Client: The target is a Bacteroidota phage tail protein, possibly just one domain: MKKENLPQDESALKNVTREVCYVKNNDGKYEKGLSSGWQVKADALSEAWEEIYRKAEEAAEEVTKNTKSPIYFFMIVNLMDIPTLSGYTGFWMITIKRHFKPGVFKKLSDRKLEKYASAFKISIEELKQFNGADFNQYIKN

The starting minibinder, 63 residues long, is: SDLEELLQDLPEAFKELYKFLKKVKESGELTIEDIKQIISGLEEIIEILEDIKEEIERILENQ

Where do they meet?

Consultant: Every structure and binding outcome here is computed, and none is measured. Binder Glu16, Leu17 and Phe20 on helix 1 and Gln37 on helix 2 gather around target Trp92. Nearby lie target Ile94 and Thr95, while binder acids pair with target Arg98, Lys101, Lys107 and Lys112. Throughout, positions up to 63 are the binder's, and higher ones the target's. The parent is the best design so far.

Client: Are glutamine 37 to tyrosine, isoleucine 48 to proline and aspartate 51 to isoleucine expected to increase affinity?

Consultant: No; a large decrease is expected, with no reliable pose. In the parent, Gln37 hydrogen-bonds to Trp92 and the Gly90 backbone, Ile48 rests on Arg98, and Asp51 pairs with Arg98 and Lys107. Proline may distort helix 2, and isoleucine cannot form salt bridges.

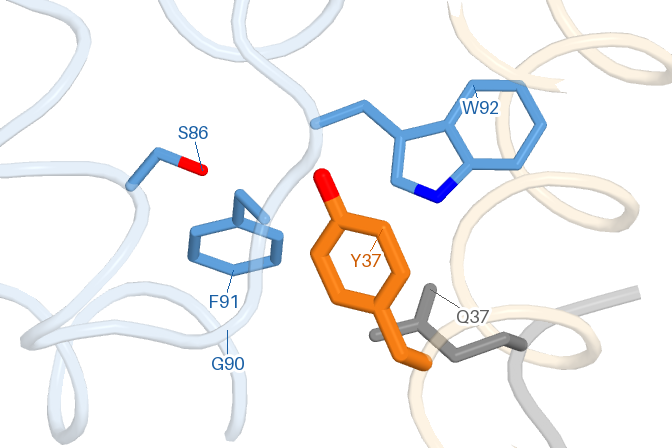
Glutamine 37 to tyrosine, old side chain gray and new orange, with target Gly90 and Trp92 in blue. Dashes in these pictures mark polar contacts in a single prediction; the text goes by what most predictions agree on, which may be fewer bonds.

Client: How would you classify phenylalanine 20 to tyrosine, glutamine 37 to histidine and glutamate 44 to aspartate?

Consultant: Affinity-enhancing, by prediction, so this candidate becomes the parent. Tyr20 stays against Trp92. His37 trades glutamine's bonds for packing and a backbone hydrogen bond with Trp92. The shorter Asp44 gives up Arg98 but hydrogen-bonds to Thr95. Elsewhere, Glu16 gains the Met93 backbone, Asp9 switches from Arg98 to Lys97, and Glu12 leaves Ile94. The fit around Trp92 may improve, though no substitution can be credited alone.

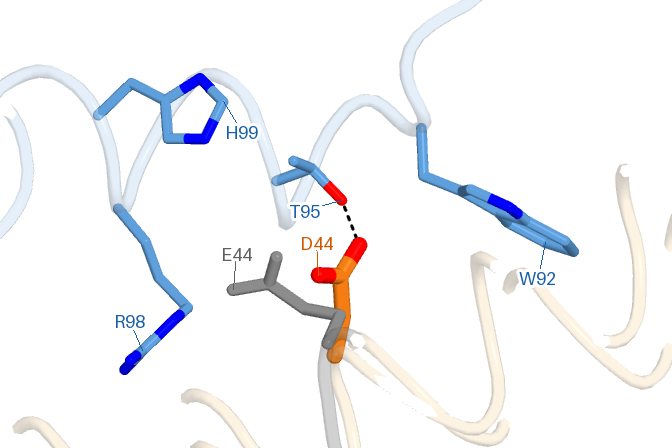
Glutamate 44 to aspartate, with target Thr95 and Arg98.

Client: Is weaker binding expected from glutamate 5 to aspartate and isoleucine 35 to methionine?

Consultant: No, comparable binding is predicted, and the parent stays. Position 5 loses only a glancing contact with Lys101, and neither residue at 35 engages the target. Ile48 picks up Ile94 without evident benefit.

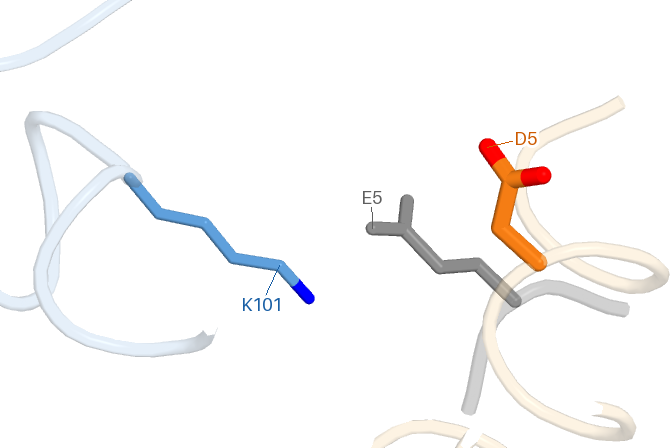
Glutamate 5 to aspartate, with target Lys101.

Client: Are serine 40 to glutamate and isoleucine 46 to valine favourable?

Consultant: No, they are predicted to be unfavourable. Ser40 grazes Trp92, Glu40 grazes both Trp92 and Arg111, and position 46 stays off the interface. These contacts don't explain the decline.

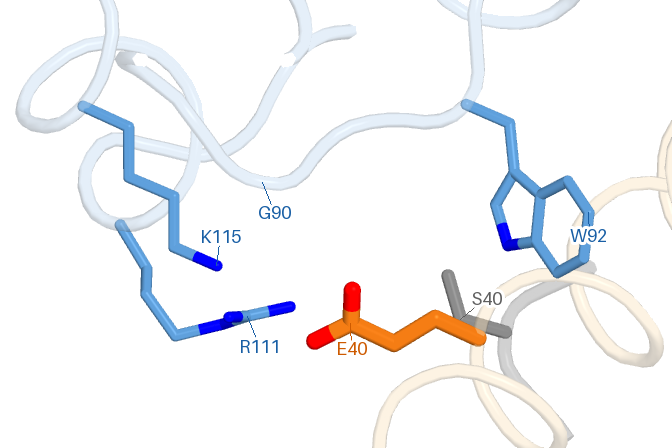
Serine 40 to glutamate, with target Trp92 and Arg111.

Client: What is the expected effect of alanine 13 to lysine, glutamate 16 to arginine and histidine 37 to asparagine?

Consultant: They are expected to diminish binding greatly, leaving no dependable pose. The parent's Ala13 sits against Ile94, Glu16 hydrogen-bonds to the Met93 and Ile94 backbone, and His37 lies against Trp92. Long, positive side chains probably crowd and repel this basic site, while asparagine lacks histidine's ring.

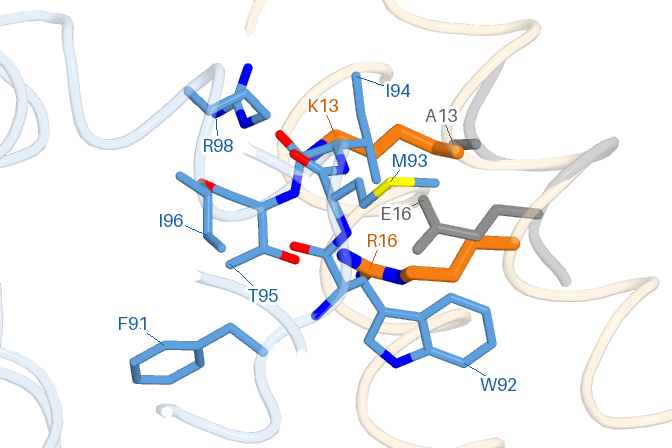
Glutamate 16 to arginine and alanine 13 to lysine, laid onto the parent's pose, with target Trp92, Met93 and Ile94.

Client: Are lysine 19 to aspartate and lysine 53 to serine expected to raise affinity?

Consultant: Yes, an increase is expected, and both carry forward. Neither position holds the target before or after, though Glu5 now leans on Lys101. Direct contacts explain little; a more negative binder plausibly suits this positive surface.

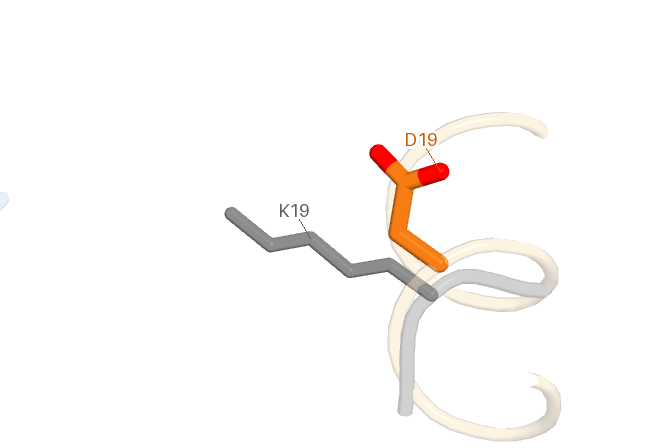
Lysine 19 to aspartate, with no target residue close enough to draw.

Client: How do you classify glutamate 12 to methionine, aspartate 44 to arginine and glutamate 47 to lysine?

Consultant: Strongly affinity-reducing in the model, with no trustworthy placement. In the parent, Glu12 meets Ile94 and pairs with Lys97, Asp44 bonds to Thr95, and Glu47 brushes Arg98. Removing these acids and adding positive charge near Arg98 probably turns attraction into repulsion.

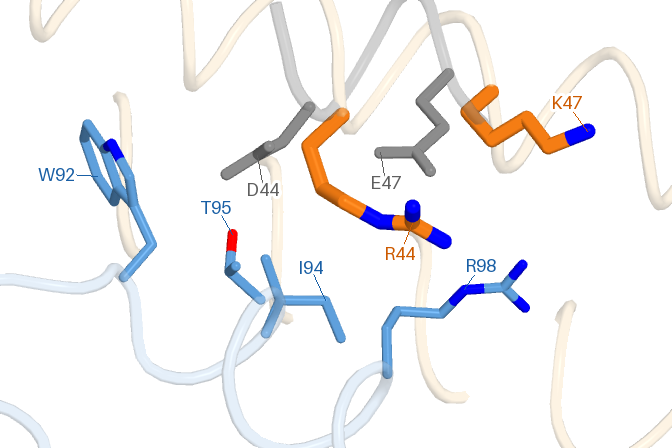
Aspartate 44 to arginine and glutamate 47 to lysine, with target Thr95 and Arg98.

Client: Is a candidate with aspartate 9 to glutamate, leucine 17 to isoleucine and aspartate 51 to proline expected to bind less well?

Consultant: Yes, weaker binding is predicted. Glu9 keeps the contacts with Ile94, Arg98 and Lys101, and Ile17 still meets Trp92. Pro51, however, loses the Arg98 salt bridge, and Glu5 slips off Lys101. Proline, which also interrupts helical hydrogen bonding, is the likeliest cause.

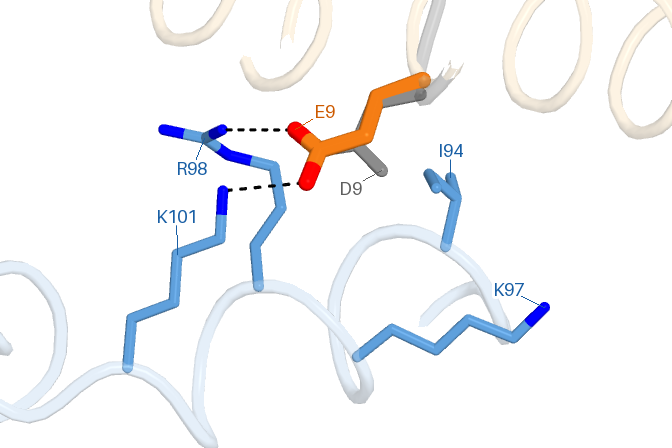
Aspartate 9 to glutamate, with target Ile94, Arg98 and Lys101.

Client: Is combining aspartate 9 to glutamate, histidine 37 to lysine and isoleucine 48 to threonine favourable?

Consultant: No, the prediction is very unfavourable, and the pose uncertain. The parent has Asp9 paired with Arg98 and Lys101, His37 against Trp92, and Ile48 against Arg98. Glutamate retains the charge, so losing the ring and the hydrophobic bulk may matter more.

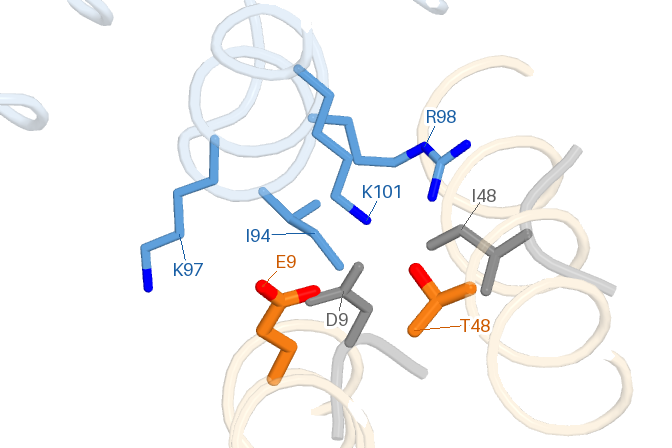
Aspartate 9 to glutamate and isoleucine 48 to threonine, with target Ile94, Arg98 and Lys101.

Client: What should I expect from aspartate 9 to glutamate, glutamate 16 to aspartate and glutamate 47 to arginine?

Consultant: Much weaker predicted binding, without a settled pose. Position 9 stays acidic, but the shorter Asp16 may miss the Met93 and Ile94 backbone, and Arg47 would put a like charge beside Arg98.

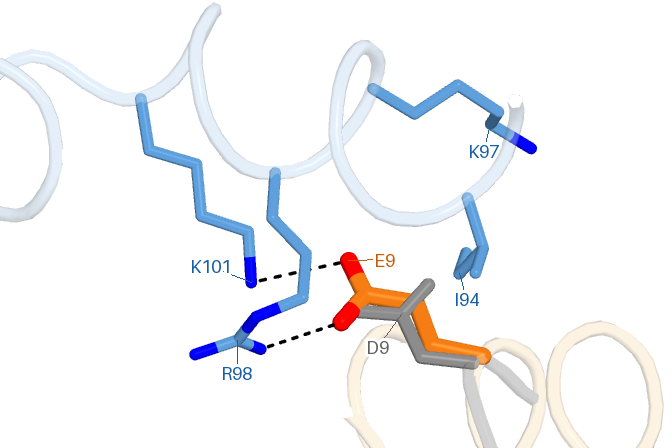
Aspartate 9 to glutamate, with target Lys97, Arg98 and Lys101.

Client: Are aspartate 34 to threonine, isoleucine 46 to valine and glutamate 47 to isoleucine expected to increase affinity?

Consultant: Yes, an increase is expected, making this the parent. Positions 34 and 46 remain off the interface, and Ile47 skims Arg98 as glutamate does. Asp9 gains packing against Arg98 while Glu5 loses it against Lys101, so the contacts offer no clear explanation. Valine's presence here suggests that Glu40 is the problem in the earlier Val46 candidate.

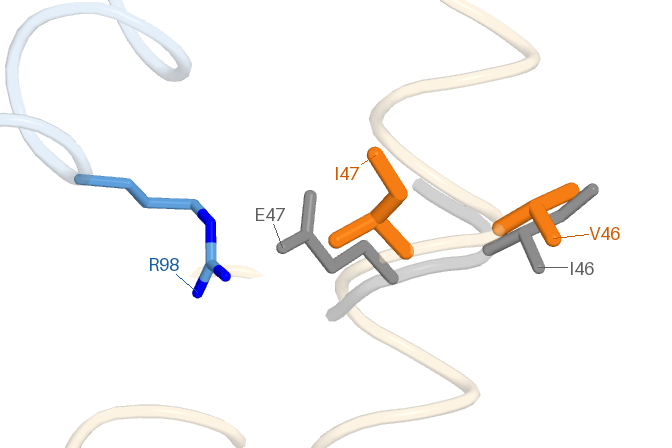
Glutamate 47 to isoleucine and isoleucine 46 to valine, with target Arg98.

Client: Are leucine 6 to aspartate and proline 11 to isoleucine enhancing, reducing or neutral?

Consultant: Affinity-enhancing, as modelled, and both are kept. Leu6 hardly reaches Arg98, whereas Asp6 forms salt bridges with Arg98 and Lys101, and Asp9 adds one with Lys97. The extra acid appears well placed. Position 11 has no lasting contact either way, but replacing proline may steady helix 1.

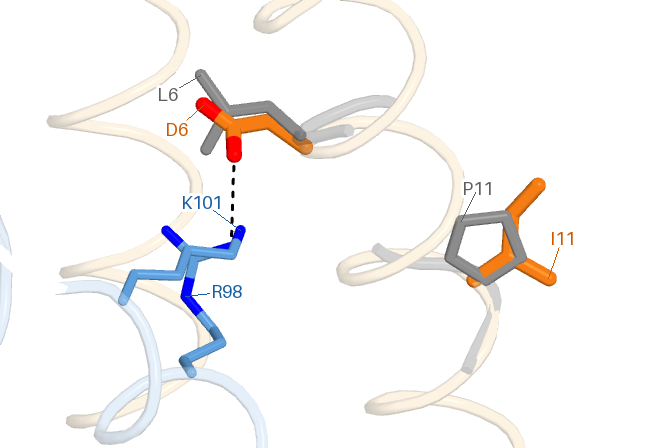
Leucine 6 to aspartate and proline 11 to isoleucine, with target Arg98 and Lys101.

Client: Would serine 40 to alanine and aspartate 44 to glutamate be expected to weaken binding?

Consultant: No, similar binding is predicted, so the parent stands. Alanine loses the hydrogen bond that Ser40 now makes to Trp92, while Glu44 keeps Thr95 and reaches Arg98 for a salt bridge. Loss and gain may cancel.

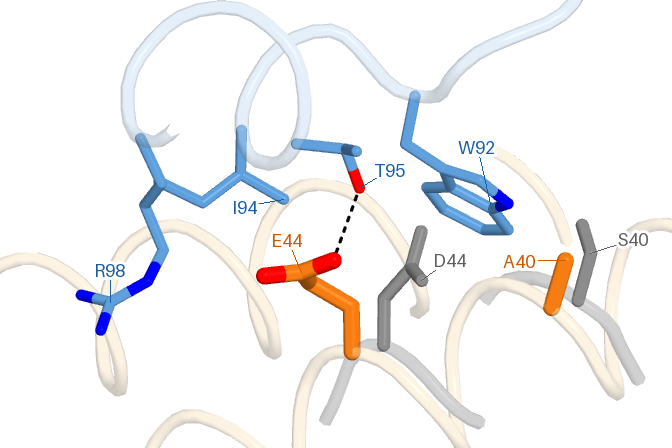
Aspartate 44 to glutamate and serine 40 to alanine, with target Trp92, Thr95 and Arg98.

Client: Are aspartate 6 to serine, aspartate 9 to glutamate and leucine 17 to alanine predicted to favour binding?

Consultant: No, they are computed to be highly unfavourable. Ser6 lets go of Arg98 and Lys101, and Glu9 loses Lys97. Ala17 still touches Trp92 and His37 gains a hydrogen bond to it, but Tyr20's packing and Ser40's bond disappear. Both charge pairing and the enclosure of Trp92 seem to suffer.

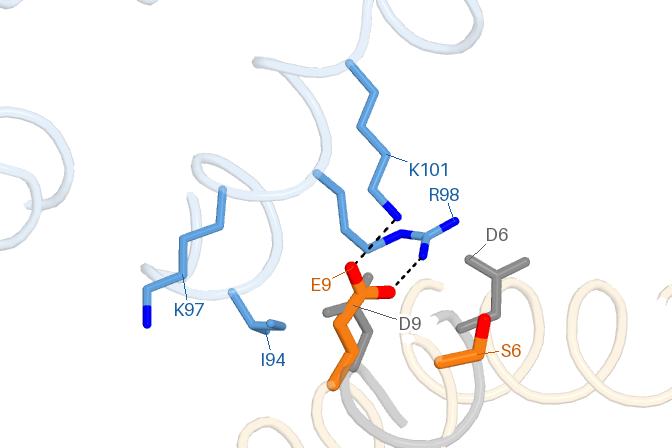
Aspartate 9 to glutamate and aspartate 6 to serine, with target Lys97, Arg98 and Lys101.

Client: What effect should aspartate 9 to leucine and glutamate 16 to isoleucine have?

Consultant: They are expected to diminish binding sharply, and no convincing pose emerges. Asp9 pairs with Lys97, Arg98 and Lys101, and Glu16 bonds to the target backbone. Hydrocarbon side chains can do neither, which probably explains the loss.

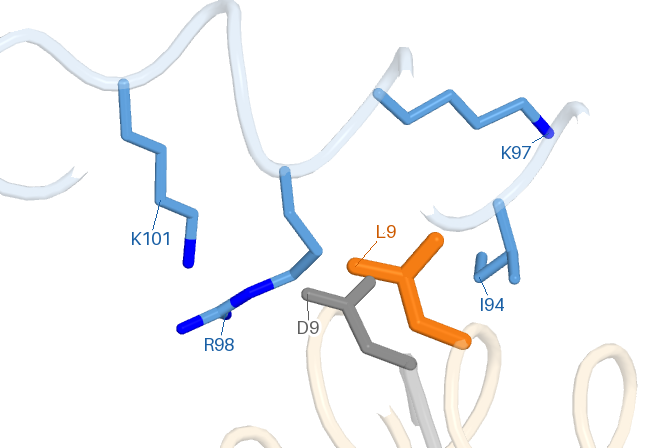
Aspartate 9 to leucine, with target Lys97, Arg98 and Lys101.

Client: Is affinity expected to rise with glutamate 16 to aspartate, leucine 17 to tyrosine and aspartate 44 to glutamine?

Consultant: No; a large fall is expected. Tyr17 retains Trp92 and Gln44 retains Thr95, but Asp16 touches only Trp92, losing the backbone bonds to Met93 and Ile94. That suggests reach matters at 16, although tyrosine's bulk or the lost charge at 44 could contribute.

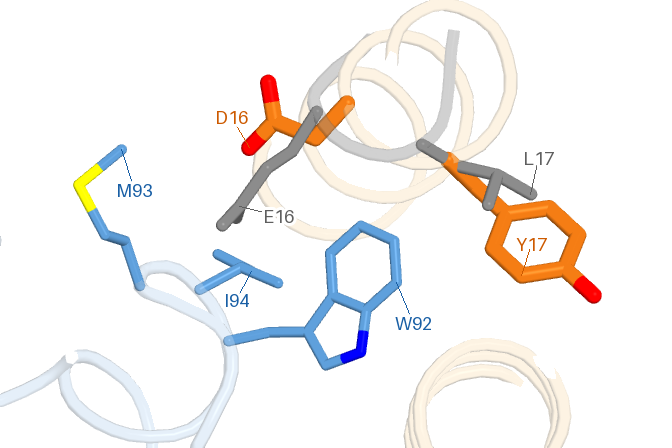
Glutamate 16 to aspartate and leucine 17 to tyrosine, with target Trp92, Met93 and Ile94.

Client: How would you class glutamate 5 to isoleucine, tyrosine 20 to leucine and isoleucine 38 to leucine?

Consultant: Affinity-reducing, by prediction. Ile5 forfeits Glu5's salt bridge to Lys101. Leu20 still meets Trp92, and position 38 remains marginal. His37 gains hydrogen bonds to Trp92 and the Gly90 backbone, while Ser40 loses its own. The missing acid or aromatic ring could be responsible.

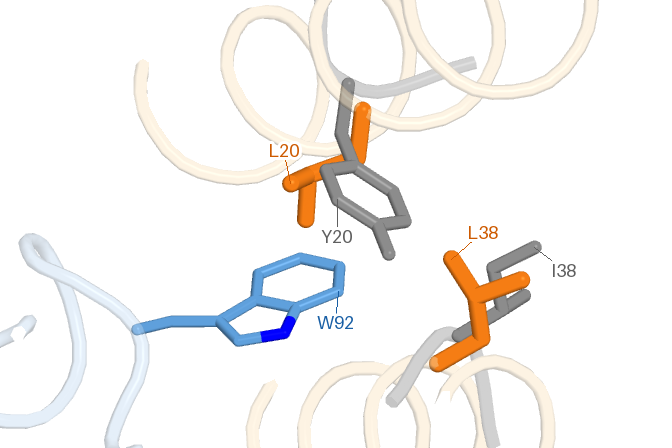
Tyrosine 20 to leucine and isoleucine 38 to leucine, with target Trp92.

Client: Is poorer binding expected with glutamate 16 to lysine, glycine 41 to valine and glutamate 54 to arginine?

Consultant: Yes, far weaker binding is predicted, with no credible pose. Lysine cannot accept hydrogen bonds as Glu16 does, valine may crowd Trp92 where glycine just grazes it, and Arg54 may repel nearby Lys107.

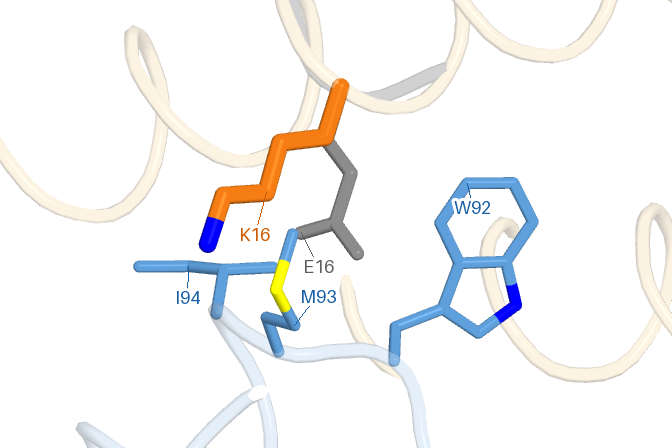
Glutamate 16 to lysine, laid onto the parent's pose, with target Trp92, Met93 and Ile94.

Client: Are aspartate 6 to glycine, glutamate 16 to isoleucine and glutamate 54 to glutamine favourable?

Consultant: No, they are predicted to be very unfavourable, and the placement is unresolved. Glu54 scarcely reaches Lys107, so the likelier costs are Asp6's salt bridges and Glu16's bonds to the target backbone.

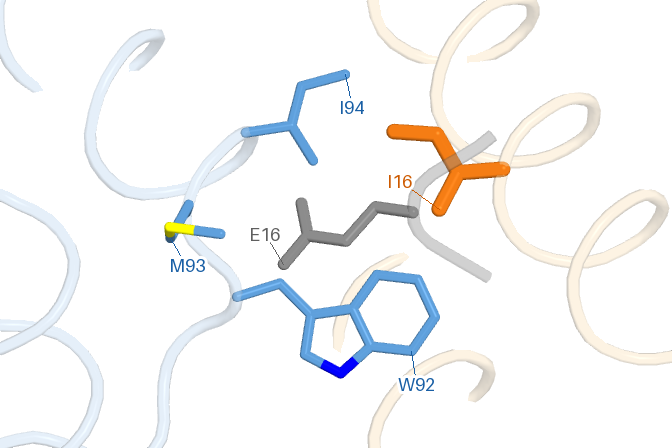
Glutamate 16 to isoleucine, with target Trp92, Met93 and Ile94.

Client: Which design is best overall?

Consultant: The candidate that introduces Asp6 and Ile11, inheriting Asp19, Tyr20, Thr34, His37, Asp44, Val46, Ile47 and Ser53. Its interface is confidently modelled, and its predicted binding is far better than the start's. Its sequence is: SDLEEDLQDLIEAFKELYDYLKKVKESGELTIETIKHIISGLEDIVIILEDISEEIERILENQ

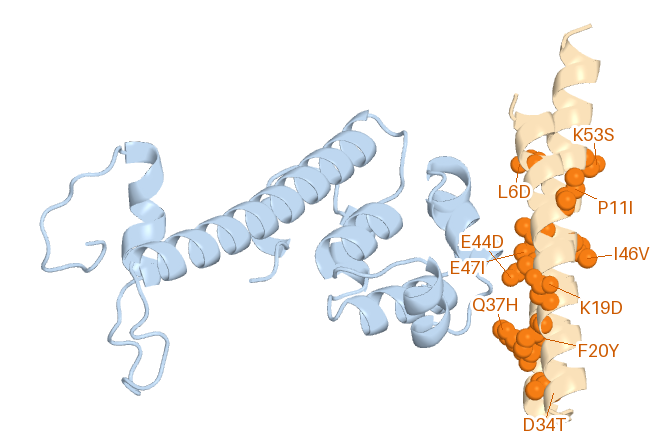
The whole final complex, target pale blue and binder pale orange, with side chains that differ from the start as orange spheres.

Client: What does this target want from a binder?

Consultant: The predictions favour acids at binder positions 5, 6, 9, 12 and 51, facing target Lys97, Arg98 and Lys101. At 16 they favour glutamate, long enough to reach the Met93 and Ile94 backbone. Every candidate replacing Asp9 or Glu16 fares worse, though always alongside other substitutions.

Around target Trp92, they favour packing from Leu17 and the rings of Tyr20 and His37, with small residues at 40 and 41. Small Ala13 suits Ile94, hydrophobic Ile48 rests along Arg98, and either acid at 44 can hydrogen-bond to Thr95.

They disfavour new positive charges on the binding face, prolines within helix 2, and uncharged replacements for the central acids. Peripheral acids, such as those at 34 and 47, appear dispensable.